User: How can a small protein grip a site where exposed strands offer backbone hydrogen bonds, while oily patches lie among charged side chains that would rather stay in water? The target is the crossover junction endodeoxyribonuclease RuvC from Betaproteobacteria.

Target sequence: MATPLRILGIDPGLRCTGFGCIDVAGRHQVSYVGSGVIKPPTTLSEADRLKSLYASLTELLAHYQPQLAVVERVFVNVNPKSTLSLGQARGVAIAALAATDIEVKELTPLKIKQSIVGTGRADKAQVAHMVCRLLSLPKAPSSDAADALACALAFWHAGSP

Starting minibinder, 68 residues: MTRIRLSAEEARRLGRRHSPVLAADAEPIEALIEEDEEGRVWVTLTFPYRSGLIEHNYVIRFRRRRRQ

Co-folded model of the target and the binder:
């Protein structure tokens, strides 16, 4: 029997990075593998927080051994500090993925919402609800973990960015 | 939903029994077990991180007679 395709979804953030891992086979077979969050302590320097994020992602990659990863694309917002922090976290996440030669794909939040809920105007609760339904979860994961799972599911459902 | 909080030692045992990959790489310090009305079991493991206490949430799903 062919090994299922393992997809790791990443919702980057320096305060909280979500991750979600699924196994897929064919067009309609998906199973939940695991999910969670990484929260580098705010008491560390910025450099040490980025180092912590990189190390944690490296451990997660060794743990899950996915064939590909899907990262949510960031957009500039009205808060310059949060935009910079998000860009730093995303850069570290991509570097960790690239260091292991994992194929890296991107999806926009709009594309993820359209794929998972059927509308780009979906709120976080609607996304979390659909993630729970699609993966048969007994409760919604934390917001960031749910977003990461949605990222992986949207890629599998859409077939490509 | 029924909730049970496990000690660090119980959490480590649970991680080793139900997530062999996790048991190889990490030792959880806390586990929360939640069962819904349909008998589905949600496990949340909390792990320390080397440079300080960092929450890594991981979910292990118990299977009943290979249904899922």
């Amino acid at each position: 029997m062919a090994t299922p395709l393992r997809i790791l979804g990443i919702d980057p953030g320096l305060r909280c990075t979500g991750f979600g891992c699924i196994d897929v086979a064919g067009r309609h077979q998906v199973s939940y593998v695991g999910s969670g969050v990484i929260k580098p302590p705010t008491t560390l320097s910025e450099a040490d927080r980025l180092k912590s994020l990189y190390a944690s992602l490296t451990e997660l990659l060794a743990h899950y051994q996915p064939q590909l990863a899907v990262v949510e694309r960031v957009f500039v917002n009205v808060n310059p500090k949060s935009t910079l922090s998000l860009g730093q976290a995303r850069g570290v996440a991509i570097a960790a993925l690239a260091a292991t030669d994992i194929e890296v794909k991107e999806l926009t939040p709009l594309k993820i919402k359209q794929s998972i809920v059927g509308t780009g105007r979906a709120d976080k609760a609607q996304v979390a609800h659909m993630v729970c339904r699609l993966l048969s979860l007994p409760k919604a994961p934390s917001s960031d973990a749910a977003d990461a799972l949605a990222c992986a599911l949207a890629f599998w459902h859409a077939g490509s960015p | 939903m029924t909730r049970i909080r496990l000690s660090a030692e119980e959490a480590r045992r649970l991680g080793r029994r139900h997530s062999p990959v996790l048991a190889a790489d990490a030792e959880p310090i806390e586990a929360l077990i939640e069962e819904d009305e349909e008998g589905r079991v949600w496990v949340t493991l909390t792990f320390p991180y080397r440079s300080g206490l960092i929450e890594h949430n991981y979910v292990i799903r118990f299977r009943r007679r290979r249904r899922q």

Model: It has to cover nonpolar surface and give new partners to the polar groups it buries. Every structure and outcome discussed here is a prediction, and none rests on measurement.

User: What does V59A+R61Q do to the starting design?

Model: Computed binding goes down. Binder Val59, on the third strand, rests against target Tyr32, while binder Arg61 has no lasting partner. Alanine would cover less of that ring, a plausible cost, but the variant cannot be placed reliably on the target and neither change is tested alone.

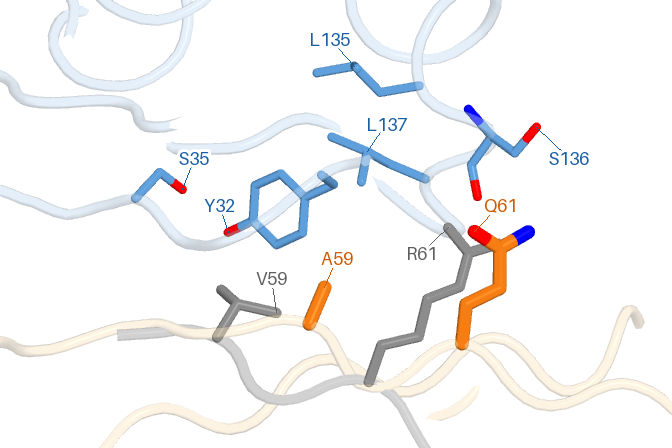
V59A+R61Q is overlaid on the earlier pose near target Tyr32 and Leu137, with old side chains gray, new ones orange and target residues blue. Dashes in these pictures mark polar contacts in a single prediction; the text goes by what most predictions agree on, which may be fewer bonds.

User: And R40E+Y58K, again from the start?

Model: This lowers computed binding too. Binder Arg40 lies against target Pro138, and binder Tyr58 grazes target Val33. One change reverses a charge and the other trades a ring for a charged chain. With the variant's position uncertain, its contacts cannot say which matters.

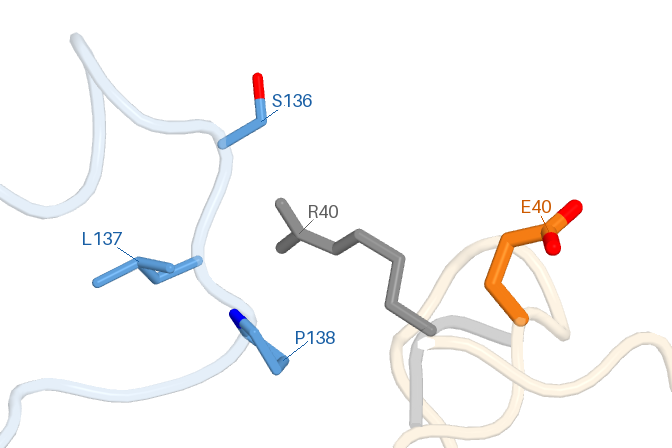
R40E is overlaid on the earlier pose beside target Ser136, Leu137 and Pro138.

User: How does M1E+E55R fare?

Model: Computed binding falls. In the starting binder, Met1 touches target Pro138 and Lys139, and Glu55 forms a salt bridge with target Lys39. Arginine would face that lysine with a like charge, though repulsion is only an inference, as no dependable pose emerges.

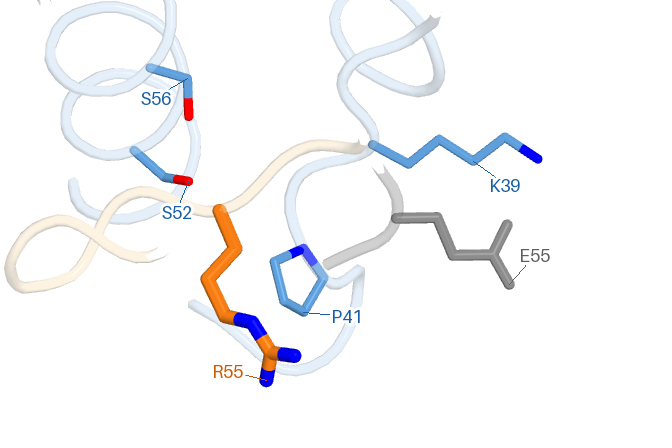
E55R is superimposed on the earlier pose near target Lys39 and Pro41.

User: What about the hydrophobic pair R40F+R61L?

Model: It takes computed binding down, so the start remains the best design so far. Phenylalanine might in principle suit target Pro138, where binder Arg40 sits, but the variant finds no clear placement. Removing two arginines may simply leave oily groups exposed to water.

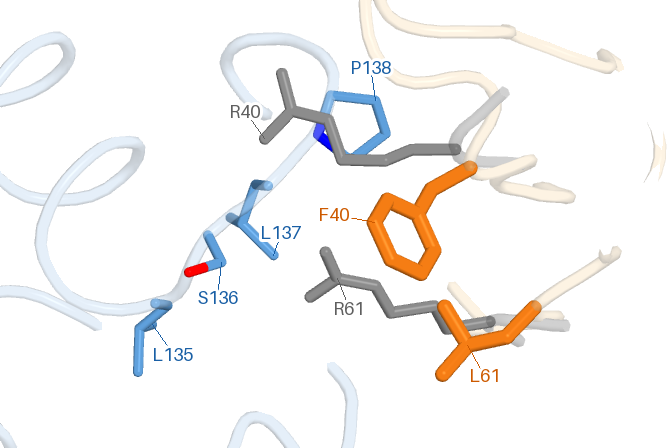
R40F+R61L is overlaid on the earlier pose beside target Leu135 through Pro138.

User: What happens with E34D+V41A?

Model: Computed binding goes up sharply, making this the best design so far, and both changes carry forward. On the binder's first strand, the shorter Asp34 keeps the packing and salt bridge that glutamate makes with target Lys139. On its second, Ala41 brushes target Pro138, where valine has no stable contact. Further away, binder Arg50 gains contact with target Ser52, and binder Ser51 with target Pro41. Smaller side chains may let the sheet settle better, but the credit belongs to the pair.

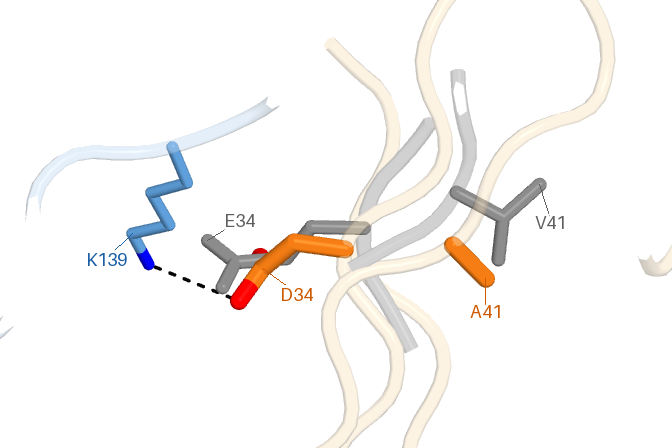
E34D+V41A is shown with target Lys139.

User: From there, what does A41V+T46S give?

Model: A large drop in computed binding. Restoring valine removes the light touch on target Pro138, while binder position 46 has no regular contact either way. Contacts rearrange elsewhere, with binder Tyr49 leaving target Ser56 and binder Leu22 reaching target Leu60. This hints that binder Ala41 helps, although T46S prevents a clean test.

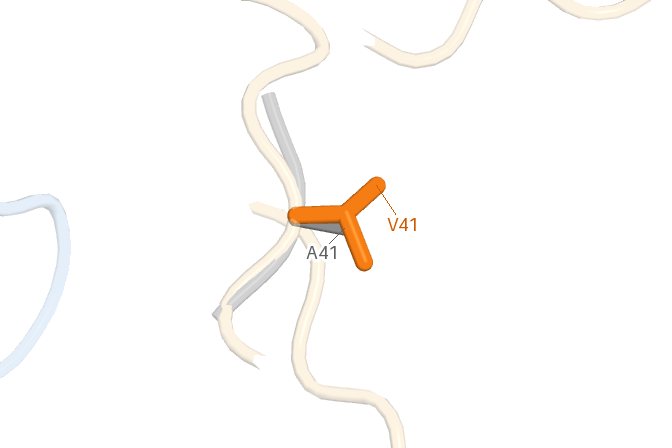
A41V is shown with no target residue near enough to draw.

User: And D25N+D34Q?

Model: Computed binding goes down steeply. In a binder loop, Asn25 replaces a like-charge encounter with target Glu59 by a hydrogen bond. Binder Gln34 still touches target Lys139 but loses the salt bridge, and the contacts recently gained by binder Arg50 and Ser51 disappear. Those losses may outweigh the relieved repulsion.

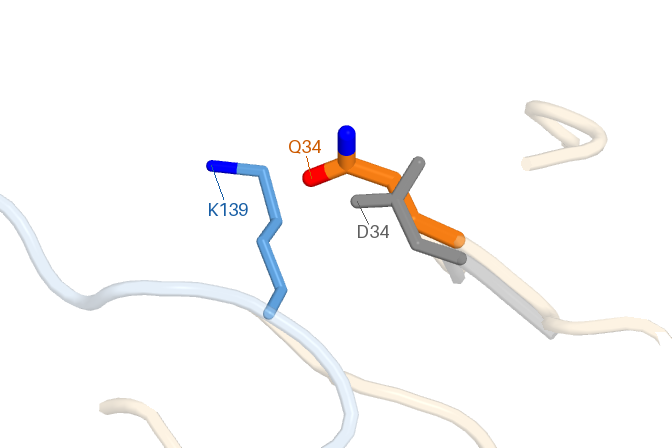
D34Q is shown beside target Lys139.

User: What comes of D36T+I54L?

Model: Much lower computed binding. Binder Thr36 meets target Pro138 more fully than aspartate does. However, binder Ile54 nestles against target Phe19 and Ser56, whereas leucine only skims target Val37 and Ile38. The two isomers branch at different carbons, so this patch may select for shape as well as oiliness.

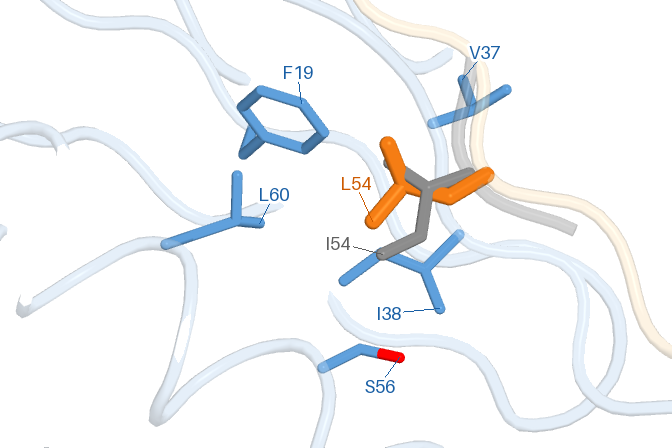
I54L is shown among target Phe19, Val37, Ile38, Ser56 and Leu60.

User: How about Y49M+R50E?

Model: Computed binding drops a long way. Binder Tyr49 lies along the target helix at Ala55, Ser56 and Glu59, hydrogen bonding to the last; methionine hardly reaches that glutamate. Binder Arg50 engages target Ser52 and Ala55, while its replacement holds nothing consistently. The pair appears to loosen the grip on this helix.

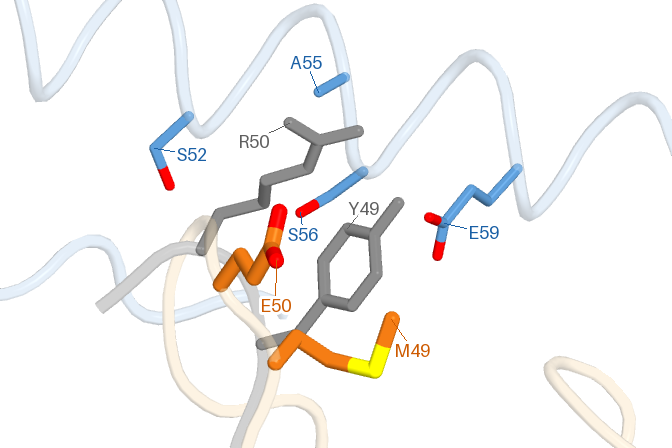
Y49M+R50E is shown with target Ser52, Ala55, Ser56 and Glu59.

User: What does E55L+N57E do?

Model: It sends computed binding far down. Both binder positions keep their backbone pairing with target Val37 and Ser35, and binder Glu57 even adds hydrogen bonds to target Ser35 and Ser142. But leucine gives up the salt bridge to target Lys39. That loss, or the cost of stripping water from the new glutamate, could exceed the gains.

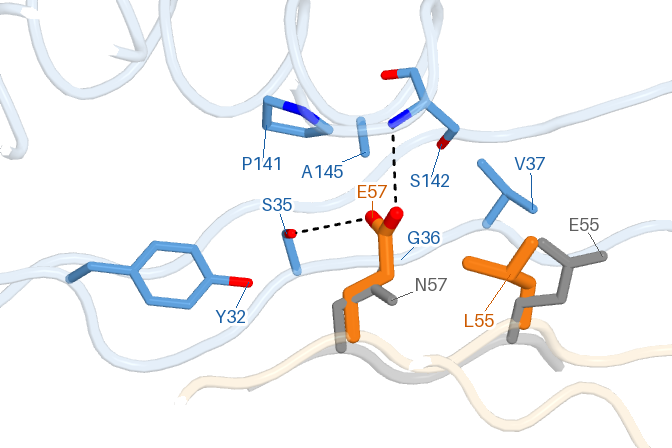
E55L+N57E is shown with target Tyr32, Ser35, Val37 and Ser142.

User: And D36E+E55K?

Model: Here computed binding falls heavily. Binder Glu36 makes fuller contact with target Pro138, and binder Lys55 preserves the backbone pairing with target Val37. The salt bridge to target Lys39 is lost, however, and a positive charge beside that lysine is a plausible liability, as with arginine earlier.

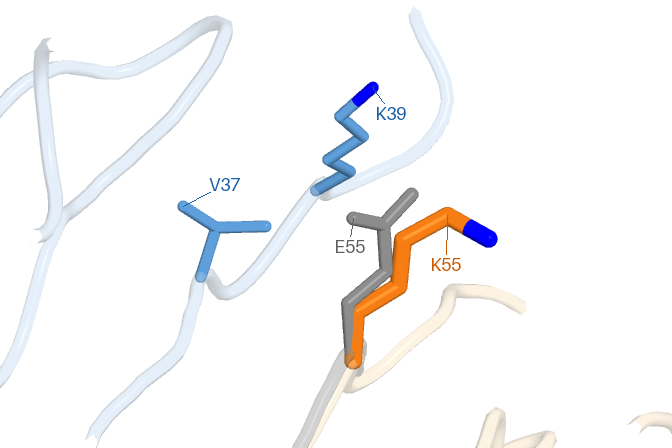
E55K is shown beside target Val37 and Lys39.

User: What is the result of L53G+N57D?

Model: Computed binding is far lower. Binder Leu53 pairs through its backbone with target Lys39, as binder Asn57 does with target Ser35. The variant has no trustworthy pose. Glycine's flexibility or aspartate's charge might unsettle this row of hydrogen bonds, even though the backbone groups remain.

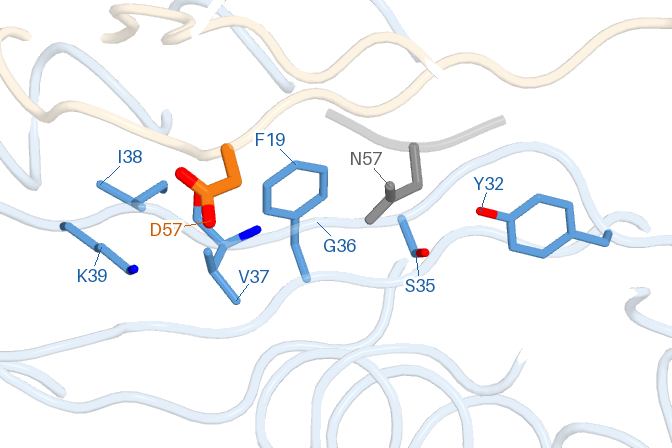
N57D is overlaid on the earlier pose near target Tyr32, Ser35 and Val37.

User: How does A24P+P48T turn out?

Model: Computed binding goes up, and these changes join E34D+V41A in the best design so far. Neither position contacts the target steadily, before or after. Instead the binder shifts: its Val21 leaves target Ala62 to touch target Val33 and hydrogen bond through the backbone to target His63. Binder Thr44 reaches target Pro138, while binder Met1 lets go of it and of target Lys139. Proline restricts backbone shape, so adding one and removing another may act indirectly.

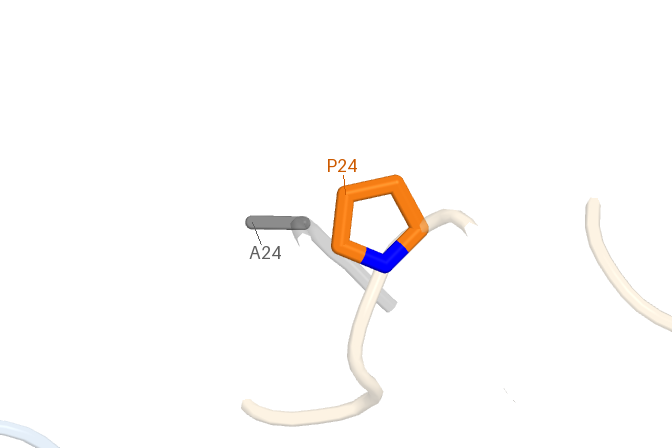
A24P is shown with the old binder overlaid on the new pose and no target residue close enough to draw.

User: Building on that, what about E30R+Y58L?

Model: Computed binding declines sharply, with no reliable placement. Binder Tyr58 hydrogen bonds to target His63 in the best design so far, which leucine's side chain cannot do. Binder Glu30 lies at the fringe of target Lys139, where arginine would add a like charge. Either could contribute.

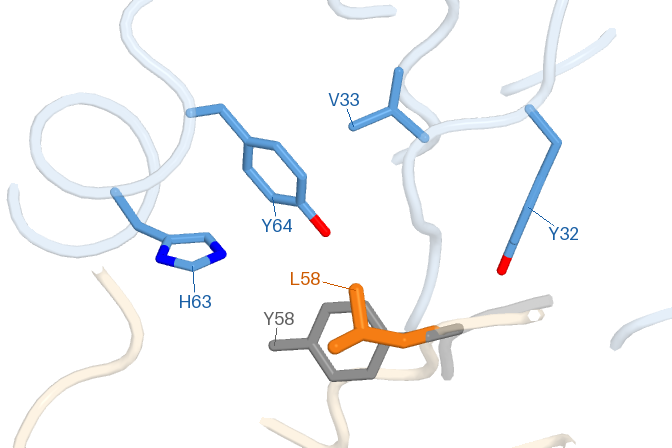
Y58L is shown with target Tyr32, Val33, His63 and Tyr64.

User: And L53M+E55Q?

Model: That brings computed binding down greatly. Binder Leu53 and Glu55 pair with the target backbone and lean on target Pro41 and Val37, respectively; the variant's contacts are uncertain. The salt bridge to target Lys39 is already absent from the best design so far, so breaking it cannot explain this result.

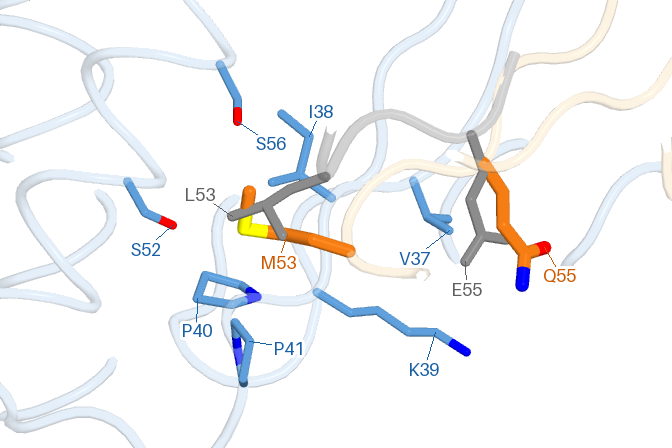
L53M+E55Q is shown near target Val37, Lys39 and Pro41.

User: What follows from S51I+L53T?

Model: A steep fall in computed binding. Binder Ser51 hydrogen bonds to target Glu59, and isoleucine has no hydroxyl to offer. Threonine would also present less nonpolar surface to target Pro41 than binder Leu53 does. Both explanations are tentative because the variant settles into no clear pose.

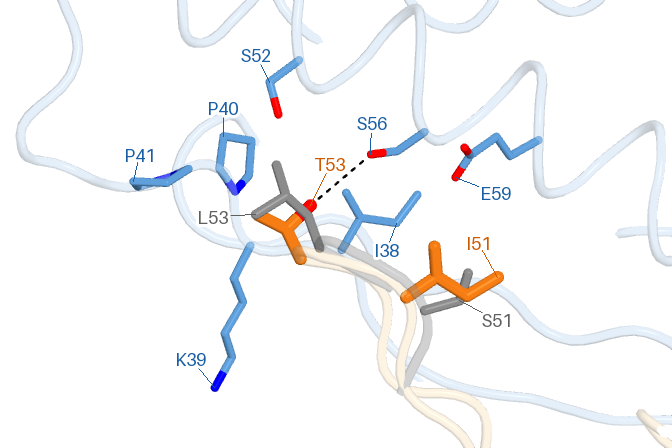
S51I+L53T is shown with target Lys39, Pro41 and Glu59.

User: How does V21G+E30M compare?

Model: Computed binding goes down by a wide margin. Binder Gly21 loses valine's contact with target Val33 and the hydrogen bond to target His63, perhaps because the loop loosens. Binder Met30 packs more fully against target Lys139, and binder Arg50 forms a salt bridge with target Glu59. Such gains apparently fail to compensate, as the binder's Thr44, Ser51 and Leu53 also lose contacts.

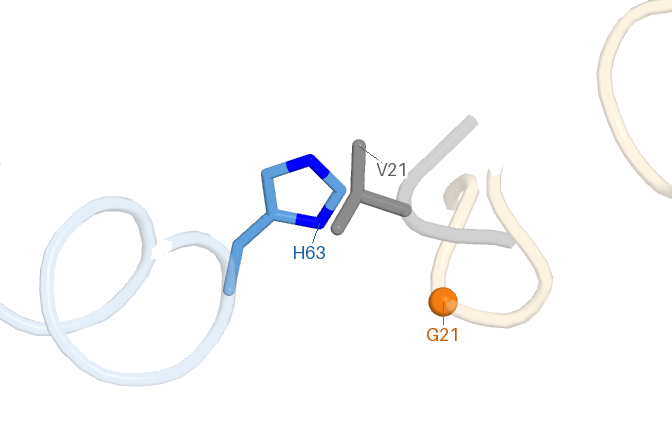
V21G is shown near target His63, with the old binder overlaid on the new pose.

User: What about T44I+H56I?

Model: Computed binding drops markedly, and the binder's position becomes uncertain. Binder Thr44 touches target Pro138, while binder His56 sits against target Phe19 and His63 and hydrogen bonds to target Tyr64. Isoleucine offers neither histidine's flat ring nor its polar nitrogens, which may matter in this aromatic cluster, though T44I could share the blame.

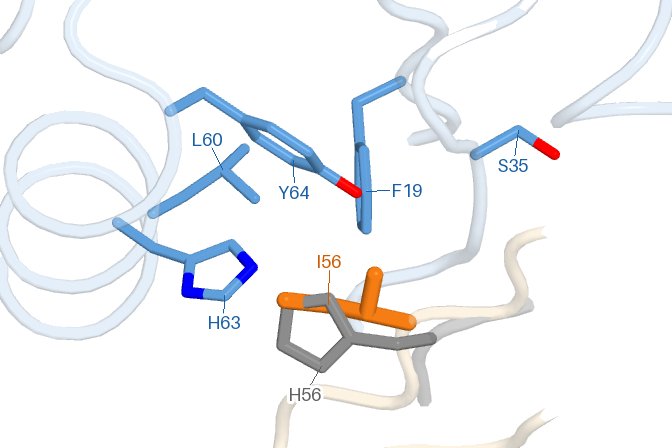
H56I is shown among target Phe19, Leu60, His63 and Tyr64.

User: Which design is best overall?

Model: The one carrying A24P+E34D+V41A+P48T, with computed binding far above the start and a confidently predicted interface.

Its sequence: MTRIRLSAEEARRLGRRHSPVLAPDAEPIEALIDEDEEGRAWVTLTFTYRSGLIEHNYVIRFRRRRRQ

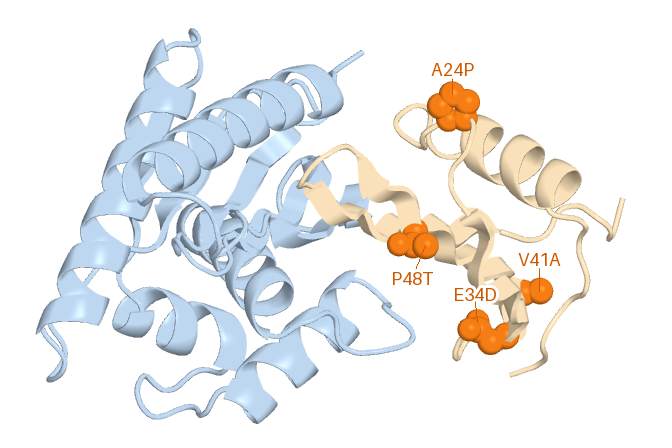
The whole final complex shows the target in pale blue and the binder in pale orange, with side chains that differ from the start as orange spheres.

User: So what does this target want from a binder?

Model: The predictions favor a strand laid along the target's own, with binder Leu53, Glu55 and Asn57 pairing through their backbones with target Lys39, Val37 and Ser35. Around it they favor branched nonpolar side chains: binder Leu53 on target Pro41, Ile54 against target Phe19, Ile38 and Leu60, Val59 on target Tyr32, Leu137 and Pro138, and Val21 on target Val33. Binder Thr44 adds packing on target Pro138. Polar contacts come from the binder's small Ser51, bonded to target Glu59, and its ring-bearing His56 and Tyr58, bonded to target Tyr64 and His63.

Outside that core, they favor binder Asp34 with Ala41, and Pro24 with Thr48, possibly for how they seat the interface. They disfavor variants with glycine at binder position 21 or 53, a replacement for Glu55, an acid at 50 or 57, or purely oily side chains at 51, 56 or 58. Because every change comes paired with another, these preferences for single positions remain inferences.